Student: We have an antibody Fv and its target, an AlpA family phage regulatory protein from Betaproteobacteria, possibly just one domain of it. How does the starting design sit?

Target: MAQRINQGAIPDALKNFDTLPDAANVRDKVVAGLFGCSVPTVWRMAKDGRLPRPRKLSERVTAWNVGQLRAALRAAG

Starting design: VH: EVQLVESGGGLVQPGGSLRLSCAASGFTLSSYNFHWVRQAPGKGLEWLGEIERENDSTDYADSVKGRFTISADTSKNTAYLQMNSLRAEDTAVYYCARSGKSSYYYPLDYWGQGTLVTVSS VL: DIQMTQSPSSLSASVGDRVTITCRASQDIFSPLAWYQQKPGKAPKLLIYSASRLRSGVPSRFSGSGSGTDFTLTISSLQPEDFATYYCQQDFNFKFTFGQGTKVEIK

Backbone model:
């Protein structure tokens, strides 16, 4: 049951990442979990070109497109 | 009537410096990002860098990193390209272009007319 | 950096021809890809973004397709004003890159 408790602390979008449509957007904490790193590392990887550029949905909402994240995962692997 | 007008091009010696300006009109500068793109005579387009207006974060192509600096002045609705340590291979037409800050996509939707920089001894 | 490779480098075509230009990315970029038209002495103009989205005011004879690494610009019936150089460009990451260009010339 420890495994389910740990998975329950995981953001829903990360848990369900494989079923998200390519048009969906996810926030930096989900990206950090997806790549197994800290949020500051997500931003460093984006700035150095290892991650896709985030998209601005509004003045205050910055997120990553799921289809582009999947492309980045395929290129890494 | 979105417009971008470059200025500041000219003849400069190798090792010299030059500052280009990109004056924007017909839109609010803070809502968009600014890019510099150059084209050497008879050659293709080369992206040089971008400034994001919200946070003044900059990104550069490796070919100019450390020599060129992009900045902006929101009060003058103008972006700048400071070029240092110029070389003959920097001879090109320099364009500024914009992309949207709230856009899901970052195409360069409006471009200036370009300004020529010639680096020769 | 993501390399964008266009082919052909140039082509000759007649008015009315169907023209196809390809662009290949050195890695999977999903769909952030734009196409530009440039005429001699002029700044480039945006035609297509996100691989297939036509910019407002661009004639419907222009279309884009592709996803991943392989992208295509098609002109369904070439017009005299379409003789120009065409560039692809990725906006997948912060370090934008252009293809080397494809010159479309009159036959």
């Amino acid at each position: 049951m420890a495994q389910r408790i740990n998975q329950g602390a995981i953001p829903d979008a990360l848990k369900n990442f494989d079923t998200l449509p390519d048009a969906a957007n996810v926030r930096d904490k989900v990206v950090a979990g997806l790549f197994g790193c800290s949020v500051p590392t997500v931003w460093r990887m984006a700035k150095d070109g290892r991650l896709p550029r985030p998209r601005k949905l509004s003045e205050r909402v910055t997120a990553w497109n799921v289809g582009q994240l999947r492309a980045a995962l395929r290129a890494a692997g | 009537e979105v417009q971008l007008v470059e200025s500041g091009g000219g003849l400069v010696q190798p090792g010299g410096s030059l500052r280009l300006s990109c004056a924007a009109s017909g839109f609010t500068l803070s809502s968009y990002n600014f890019h510099w793109v150059r084209q050497a005579p008879g050659k293709g387009l080369e992206w040089l860098g971008e400034i994001e207006r919200e946070n003044d974060s900059t990104d550069y192509a490796d070919s100019v990193k450390g020599r060129f600096t992009i900045s902006a002045d929101t009060s003058k609705n103008t972006a700048y390209l400071q070029m240092n340590s110029l070389r003959a291979e920097d001879t090109a037409v320099y364009y500024c272009a914009r992309s949207g800050k709230s856009s899901y996509y970052y195409p360069l939707d409006y471009w200036g007319q370009g300004t020529l920089v010639t680096v020769s001894s | 950096d993501i390399q964008m490779t266009q082919s052909p480098s140039s082509l000759s075509a007649s008015v009315g021809d169907r023209v196809t230009i390809t662009c290949r990315a050195s890695q999977d970029i999903f769909s952030p890809l734009a196409w530009y038209q440039q005429k001699p002495g002029k700044a480039p103009k945006l035609l297509i973004y996100s691989a297939s989205r036509l910019r407002s005011g661009v004639p419907s004879r222009f279309s884009g397709s592709g996803s991943g690494t392989d992208f295509t610009l098609t002109i369904s019936s070439l017009q005299p004003e379409d003789f120009a150089t065409y560039y692809c460009q990725q906006d997948f990451n912060f370090k934008f890159t252009f293809g080397q260009g494809t010159k479309v010339e009159i036959k």

Tutor: The structures and binding effects here are all predicted, not measured. Numbering is sequential along each chain; antibody residues are marked heavy or light, and the rest are the target's.

In CDR-H2, heavy Glu50 and Glu52 form salt bridges with Arg53, heavy Glu54 with Lys56, and heavy Asp59 with Lys47. CDR-H3 lies along the strand carrying Arg55. Light Asp91 pairs with Arg55, light Phe30 and Phe92 rest against the helix bearing Gln68, and light Phe94 covers Ala46, Lys47, Arg53 and Pro54.

Student: What happens with heavy Glu50 to Leu and light Phe94 to Ile?

Tutor: This candidate underperforms the starting design badly in silico, with no reliable pose. It removes a charged partner of Arg53 and the ring beside it, and either loss could be responsible.

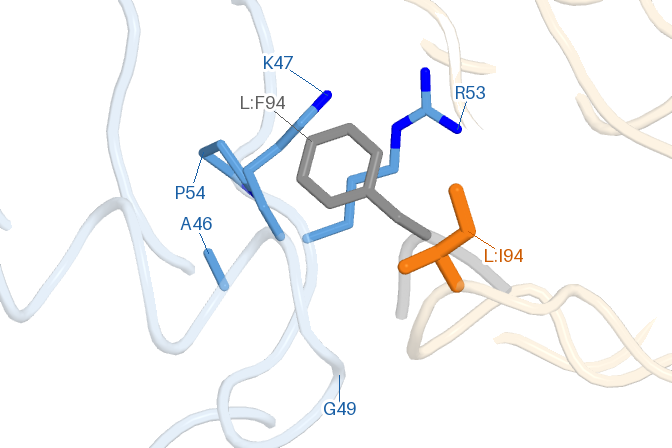
Light Phe94 to Ile, overlaid on the earlier pose near Ala46, Lys47, Arg53 and Pro54, with the old side chain gray, the new orange and the target blue. These views use one predicted model apiece and draw its polar contacts as dashes; the text goes by what most predictions agree on, which may be fewer bonds.

Student: And heavy Glu52 to Trp with light Ile29 to Trp?

Tutor: It underperforms by a wide margin in silico, and its placement is uncertain. Tryptophan cannot replace the salt bridge to Arg53, and may be too bulky for light position 29, which only grazed Ala71.

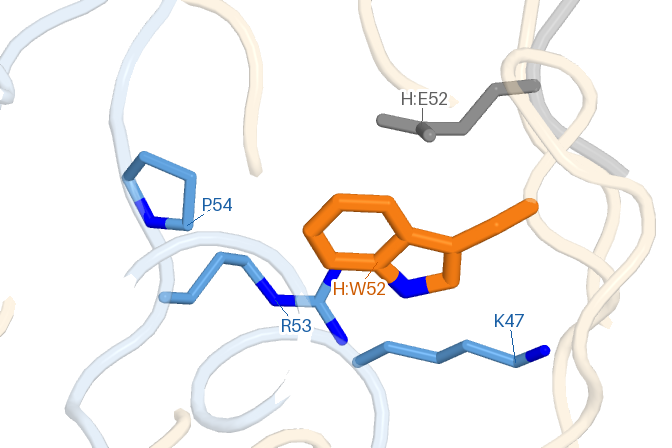
Heavy Glu52 to Trp, with Lys47, Arg53 and Pro54.

Student: What about heavy Glu52 to Gln, light Phe30 to Tyr and light Phe92 to Gln?

Tutor: In silico, they underperform severely, leaving no dependable pose. Glutamine keeps glutamate's shape but lacks its charge for Arg53. The light mutations add polarity where rings lay against the Gln68 helix, so the causes are entangled.

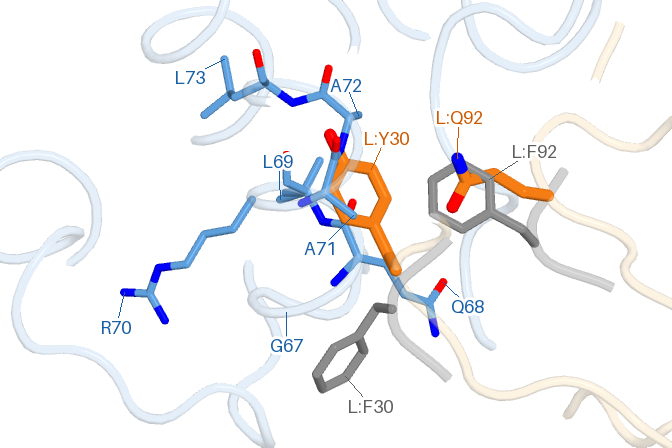
Light Phe30 to Tyr and Phe92 to Gln, overlaid on the earlier pose beside Gly67, Gln68 and Ala71.

Student: Heavy Glu54 to Ser, light Phe30 to Tyr and light Pro32 to Val?

Tutor: That combination greatly underperforms in silico and has no settled pose. It gives up the Lys56 salt bridge and alters residues touching Gln68. Replacing proline might also loosen CDR-L1.

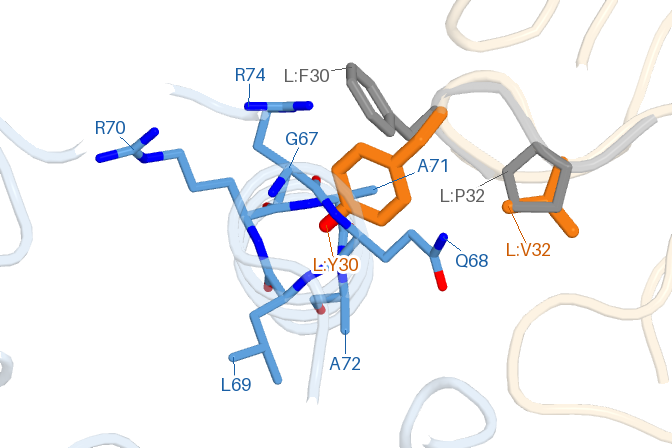
Light Phe30 to Tyr and Pro32 to Val, overlaid on the earlier pose near Gly67 and Gln68.

Student: Suppose heavy Glu54 to Ser comes with heavy Ser102 to Ile?

Tutor: This outperforms the start in silico and becomes the current lead. Heavy Ser54 still touches Lys56, without the salt bridge. Where heavy Ser102 skimmed Lys56 and Ser58, isoleucine packs against both and Glu59, and heavy Tyr106 gains a hydrogen bond to the Lys56 backbone. Fuller coverage of the strand may explain the gain, though neither mutation is isolated.

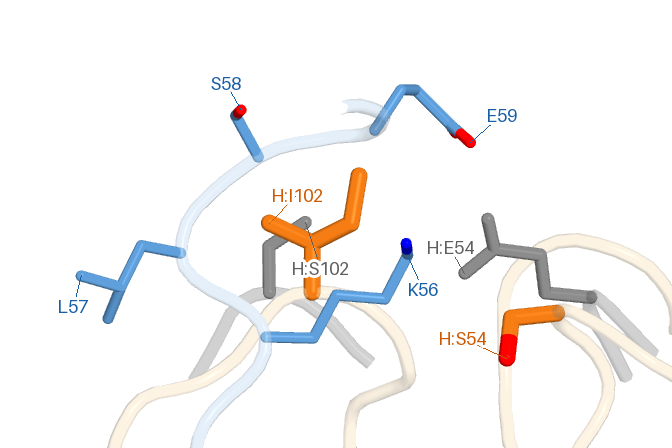
Heavy Ser102 to Ile and Glu54 to Ser, alongside Lys56, Ser58 and Glu59.

Student: From there, heavy Ile102 to Leu and heavy Tyr104 to Asp?

Tutor: The pair underperforms the current lead heavily in silico. Leucine misses Glu59. Aspartate keeps the backbone hydrogen bond to Arg55 but drops tyrosine's contacts with Asn25, Leu57 and Asn65. Heavy Ser103 loses its backbone bond to Lys56, and light Asp91 its hold on Arg55, so the damage seems to spread.

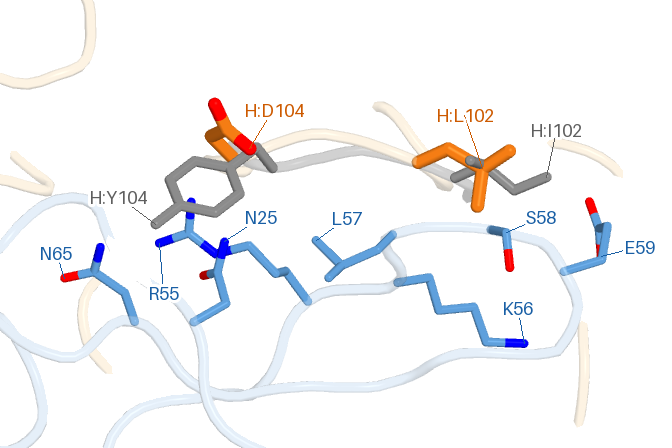
Heavy Tyr104 to Asp and Ile102 to Leu, with Asn25, Asn65 and the stretch from Arg55 to Glu59.

Student: How does light Pro32 to Tyr fare?

Tutor: It drastically underperforms in silico, and no trustworthy pose emerges. Proline fitted against Gln68; a large ring probably crowds that spot or changes the loop's shape.

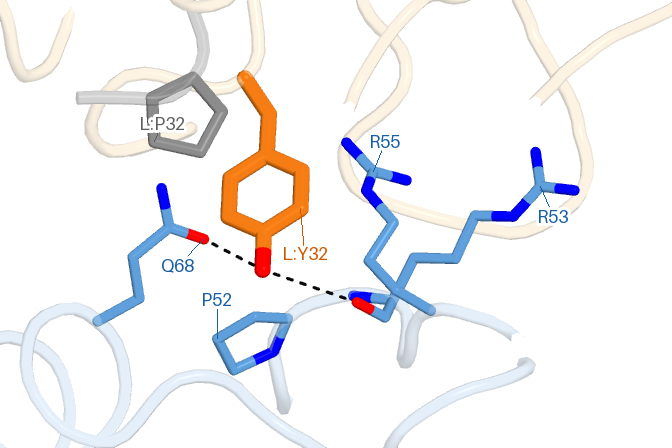
Light Pro32 to Tyr, near Arg55 and Gln68.

Student: Light Phe30 to Tyr with light Phe92 to Leu?

Tutor: Here the candidate underperforms by far in silico, without a convincing pose. Leucine is hydrophobic but lacks the flat face that met Pro52, Gln68 and Ala71. Tyrosine's hydroxyl may fit poorly near Asp22 and Gly67, but that mutation never appears alone so far.

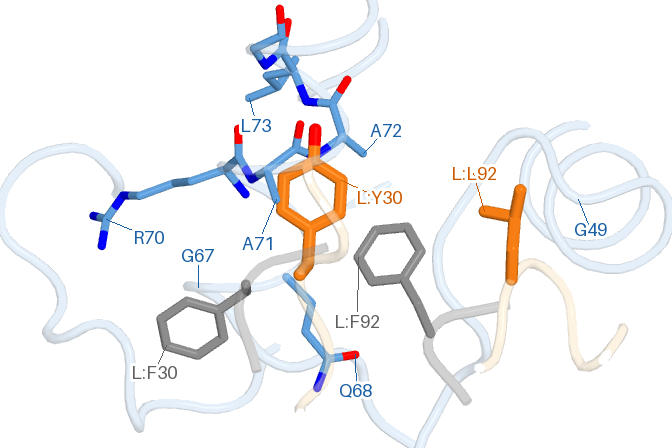
Light Phe30 to Tyr and Phe92 to Leu, overlaid on the earlier pose by Gly67, Gln68 and Ala71.

Student: What does light Asn93 to Arg do?

Tutor: It roughly matches the current lead in silico and is not kept. Arginine touches Gly49 and hydrogen-bonds to its backbone just as asparagine does, so the charge apparently adds little.

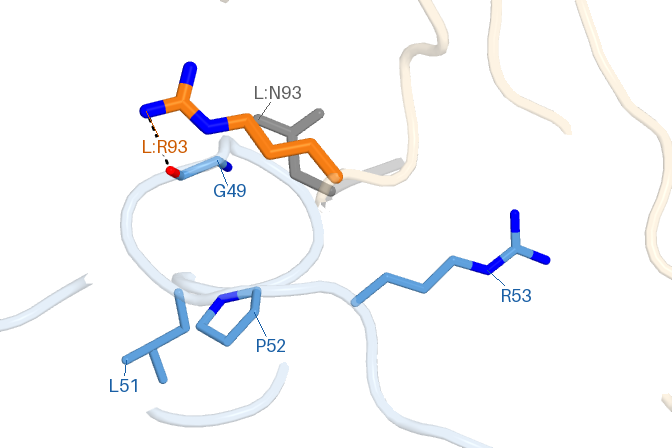
Light Asn93 to Arg, beside Gly49.

Student: And light Phe94 to Leu?

Tutor: That mutation underperforms in silico. Leucine retains Lys47 and Arg53 but cannot reach Ala46 and Pro54, and heavy Lys101 loses a salt bridge with Glu59. The broader ring seems to fill this patch better.

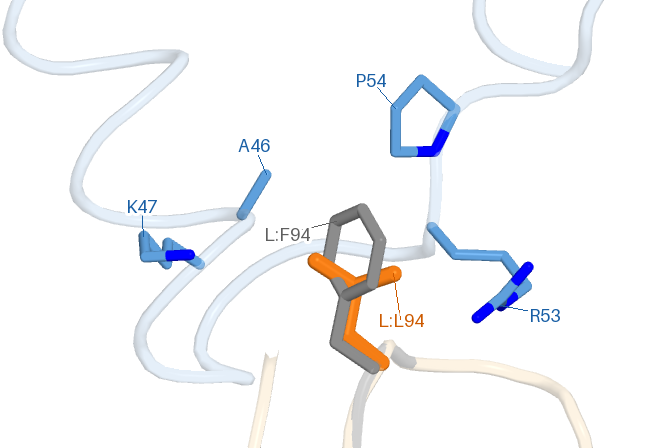
Light Phe94 to Leu, facing Ala46, Lys47, Arg53 and Pro54.

Student: How about heavy Tyr104 to Ser?

Tutor: Serine outperforms tyrosine in silico, giving us a new current lead. The backbone hydrogen bond to Arg55 stays, while the ring's packing and the bonds to Asn25 and Asn65 disappear. Those losses don't explain a gain, but they suggest the earlier aspartate candidate suffered from its charge or its accompanying leucine.

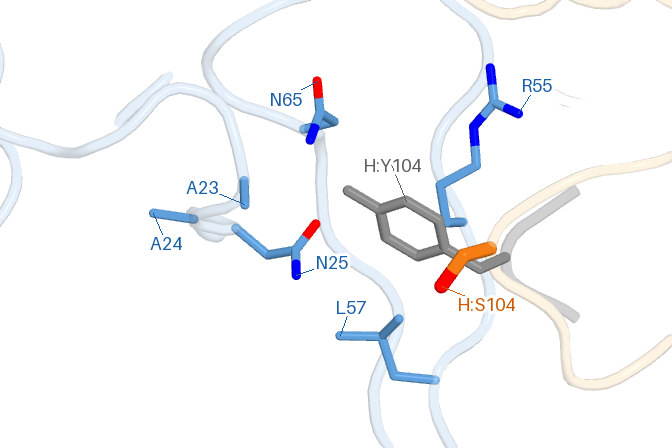
Heavy Tyr104 to Ser, with Asn25, Arg55, Leu57 and Asn65.

Student: Heavy Glu52 to Ile together with light Phe94 to Leu?

Tutor: In silico this underperforms sharply, with no credible pose. The leucine was already costly alone, and removing a salt bridge to Arg53 plausibly compounds it.

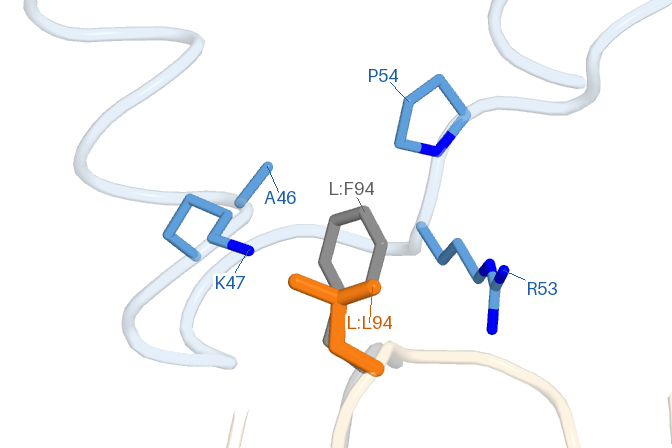
Light Phe94 to Leu, overlaid on the earlier pose at Ala46, Lys47, Arg53 and Pro54.

Student: What of heavy Gly100 to Pro, heavy Ser103 to Gly and light Asn93 to Thr?

Tutor: Together they outperform the current lead in silico and are carried forward. Heavy position 100 makes no lasting target contact either way, and heavy Gly103 preserves the backbone bond to Lys56. Light Thr93 touches Gly49 but loses the hydrogen bond. Proline and glycine might favor a suitable CDR-H3 shape; the contacts offer no explanation.

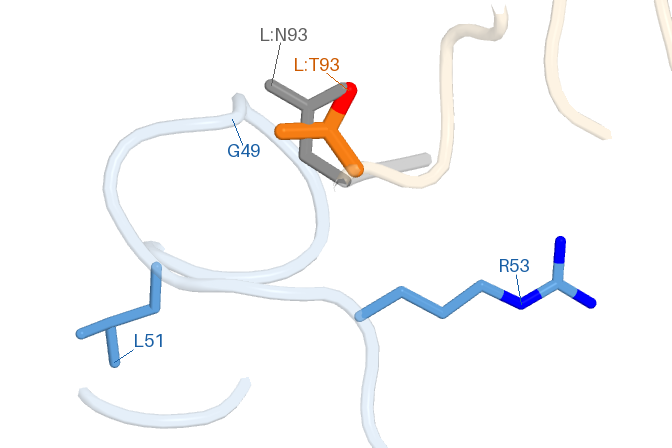
Light Asn93 to Thr, near Gly49, Leu51 and Arg53.

Student: Heavy Ser54 to Ile, light Ile29 to Phe and light Phe30 to Arg?

Tutor: This set underperforms markedly in silico and cannot be placed with confidence. It adds bulk near Lys56 and Ala71, and puts a flexible charge where a ring covered Asp22, Gly67 and Gln68. Any of these could matter.

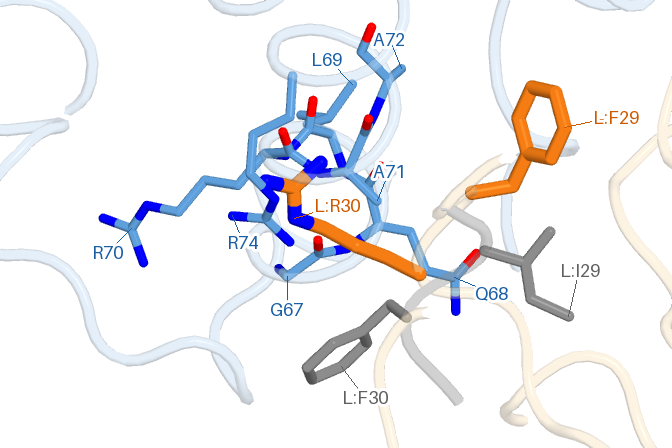
Light Phe30 to Arg and Ile29 to Phe, overlaid on the earlier pose near Gly67, Gln68 and Ala71.

Student: And heavy Tyr106 to Thr, light Phe30 to Met and light Phe94 to Tyr?

Tutor: The candidate underperforms in silico. Threonine hydrogen-bonds to Arg55 but gives up the packing on Arg53 and Arg55 and the bond to Lys56. Methionine misses Asp22, while heavy Ser104 and light Phe92 lose backbone bonds to Arg55. Light Tyr94 keeps phenylalanine's contacts, making it the least obvious suspect.

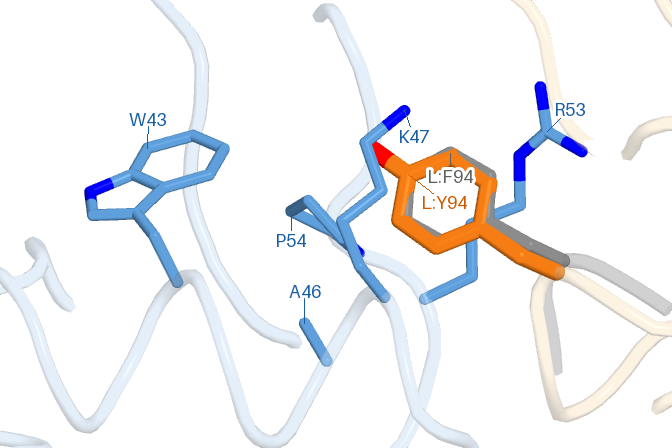
Light Phe94 to Tyr, among Ala46, Lys47, Arg53 and Pro54.

Student: What about light Asp28 to Ser with light Phe92 to Leu?

Tutor: They underperform steeply in silico, and the pose is unresolved. Serine cannot form aspartate's salt bridge with Arg74, and leucine again removes the ring between Pro52 and the helix. Their shares can't be separated.

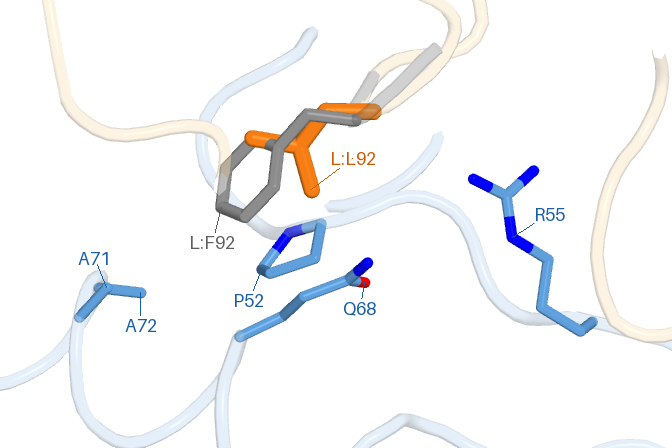
Light Phe92 to Leu, near Pro52, Gln68 and Ala71.

Student: Heavy Ser57 to Asp, light Thr93 to Ser and light Phe94 to Pro?

Tutor: By a large margin, this underperforms in silico, yielding no firm pose. Aspartate could in principle suit Lys47, which serine hydrogen-bonded, and light Ser93 is a modest change beside Gly49. Proline, however, removes the ring and constrains the backbone, making it a plausible cause.

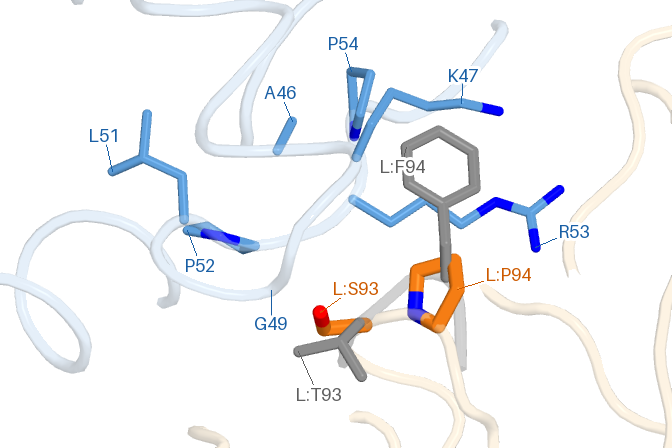
Light Phe94 to Pro and Thr93 to Ser, overlaid on the earlier pose by Lys47, Gly49 and Arg53.

Student: And heavy Thr58 to Val with heavy Gly103 to Val?

Tutor: The pair underperforms badly in silico, and the pose shifts. Heavy position 58 loses its faint touch on Lys47. Heavy Val103 brushes Ala24 and Asn25 instead of bonding to Lys56, and heavy Glu52 separates from Arg53. A branched side chain may not fit where serine and glycine did.

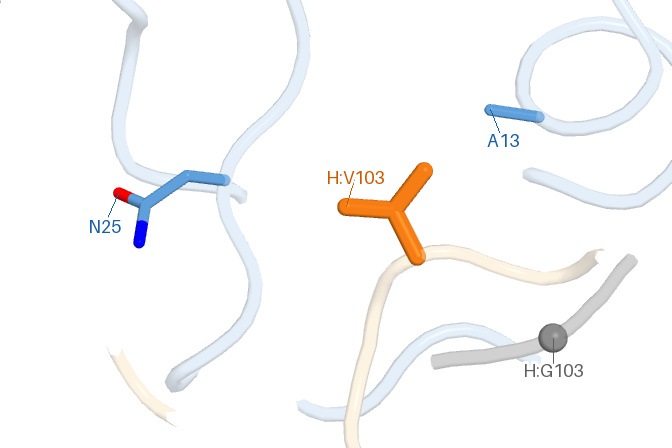
Heavy Gly103 to Val near Ala13 and Asn25, with the old binder overlaid on the new pose.

Student: Which design comes out best overall?

Tutor: The one carrying heavy Glu54 to Ser, Gly100 to Pro, Ser102 to Ile, Ser103 to Gly and Tyr104 to Ser, plus light Asn93 to Thr. It far outperforms the start in silico, with a confidently predicted interface.

Final design: VH: EVQLVESGGGLVQPGGSLRLSCAASGFTLSSYNFHWVRQAPGKGLEWLGEIERSNDSTDYADSVKGRFTISADTSKNTAYLQMNSLRAEDTAVYYCARSPKIGSYYPLDYWGQGTLVTVSS VL: DIQMTQSPSSLSASVGDRVTITCRASQDIFSPLAWYQQKPGKAPKLLIYSASRLRSGVPSRFSGSGSGTDFTLTISSLQPEDFATYYCQQDFTFKFTFGQGTKVEIK

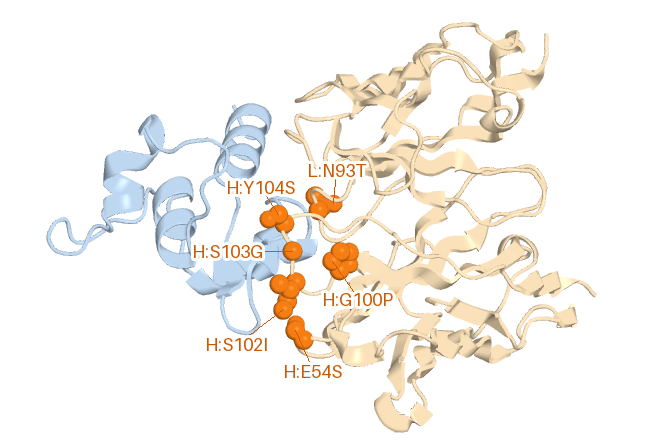
The whole final complex, with the target pale blue, the binder pale orange and side chains that differ from the start as orange spheres.

Student: So what does this target want from a binder?

Tutor: The predictions favor acidic partners for its basic residues: heavy Glu50 and Glu52 for Arg53, heavy Asp59 for Lys47, light Asp91 for Arg55 and light Asp28 for Arg74. Lys56 can do without one. They also favor rings at light 30, 92 and 94 and heavy 106, though only light 94 has a single-mutation comparison.

Along the strand, the preferred pattern is isoleucine at heavy 102, then small, uncharged residues at heavy 103 and 104 whose backbones bond to Lys56 and Arg55. Light 93 appears tolerant. The predictions argue against stripping charge from around Arg53, shrinking light Phe94, or putting bulk at light Pro32 and, less certainly, heavy 103.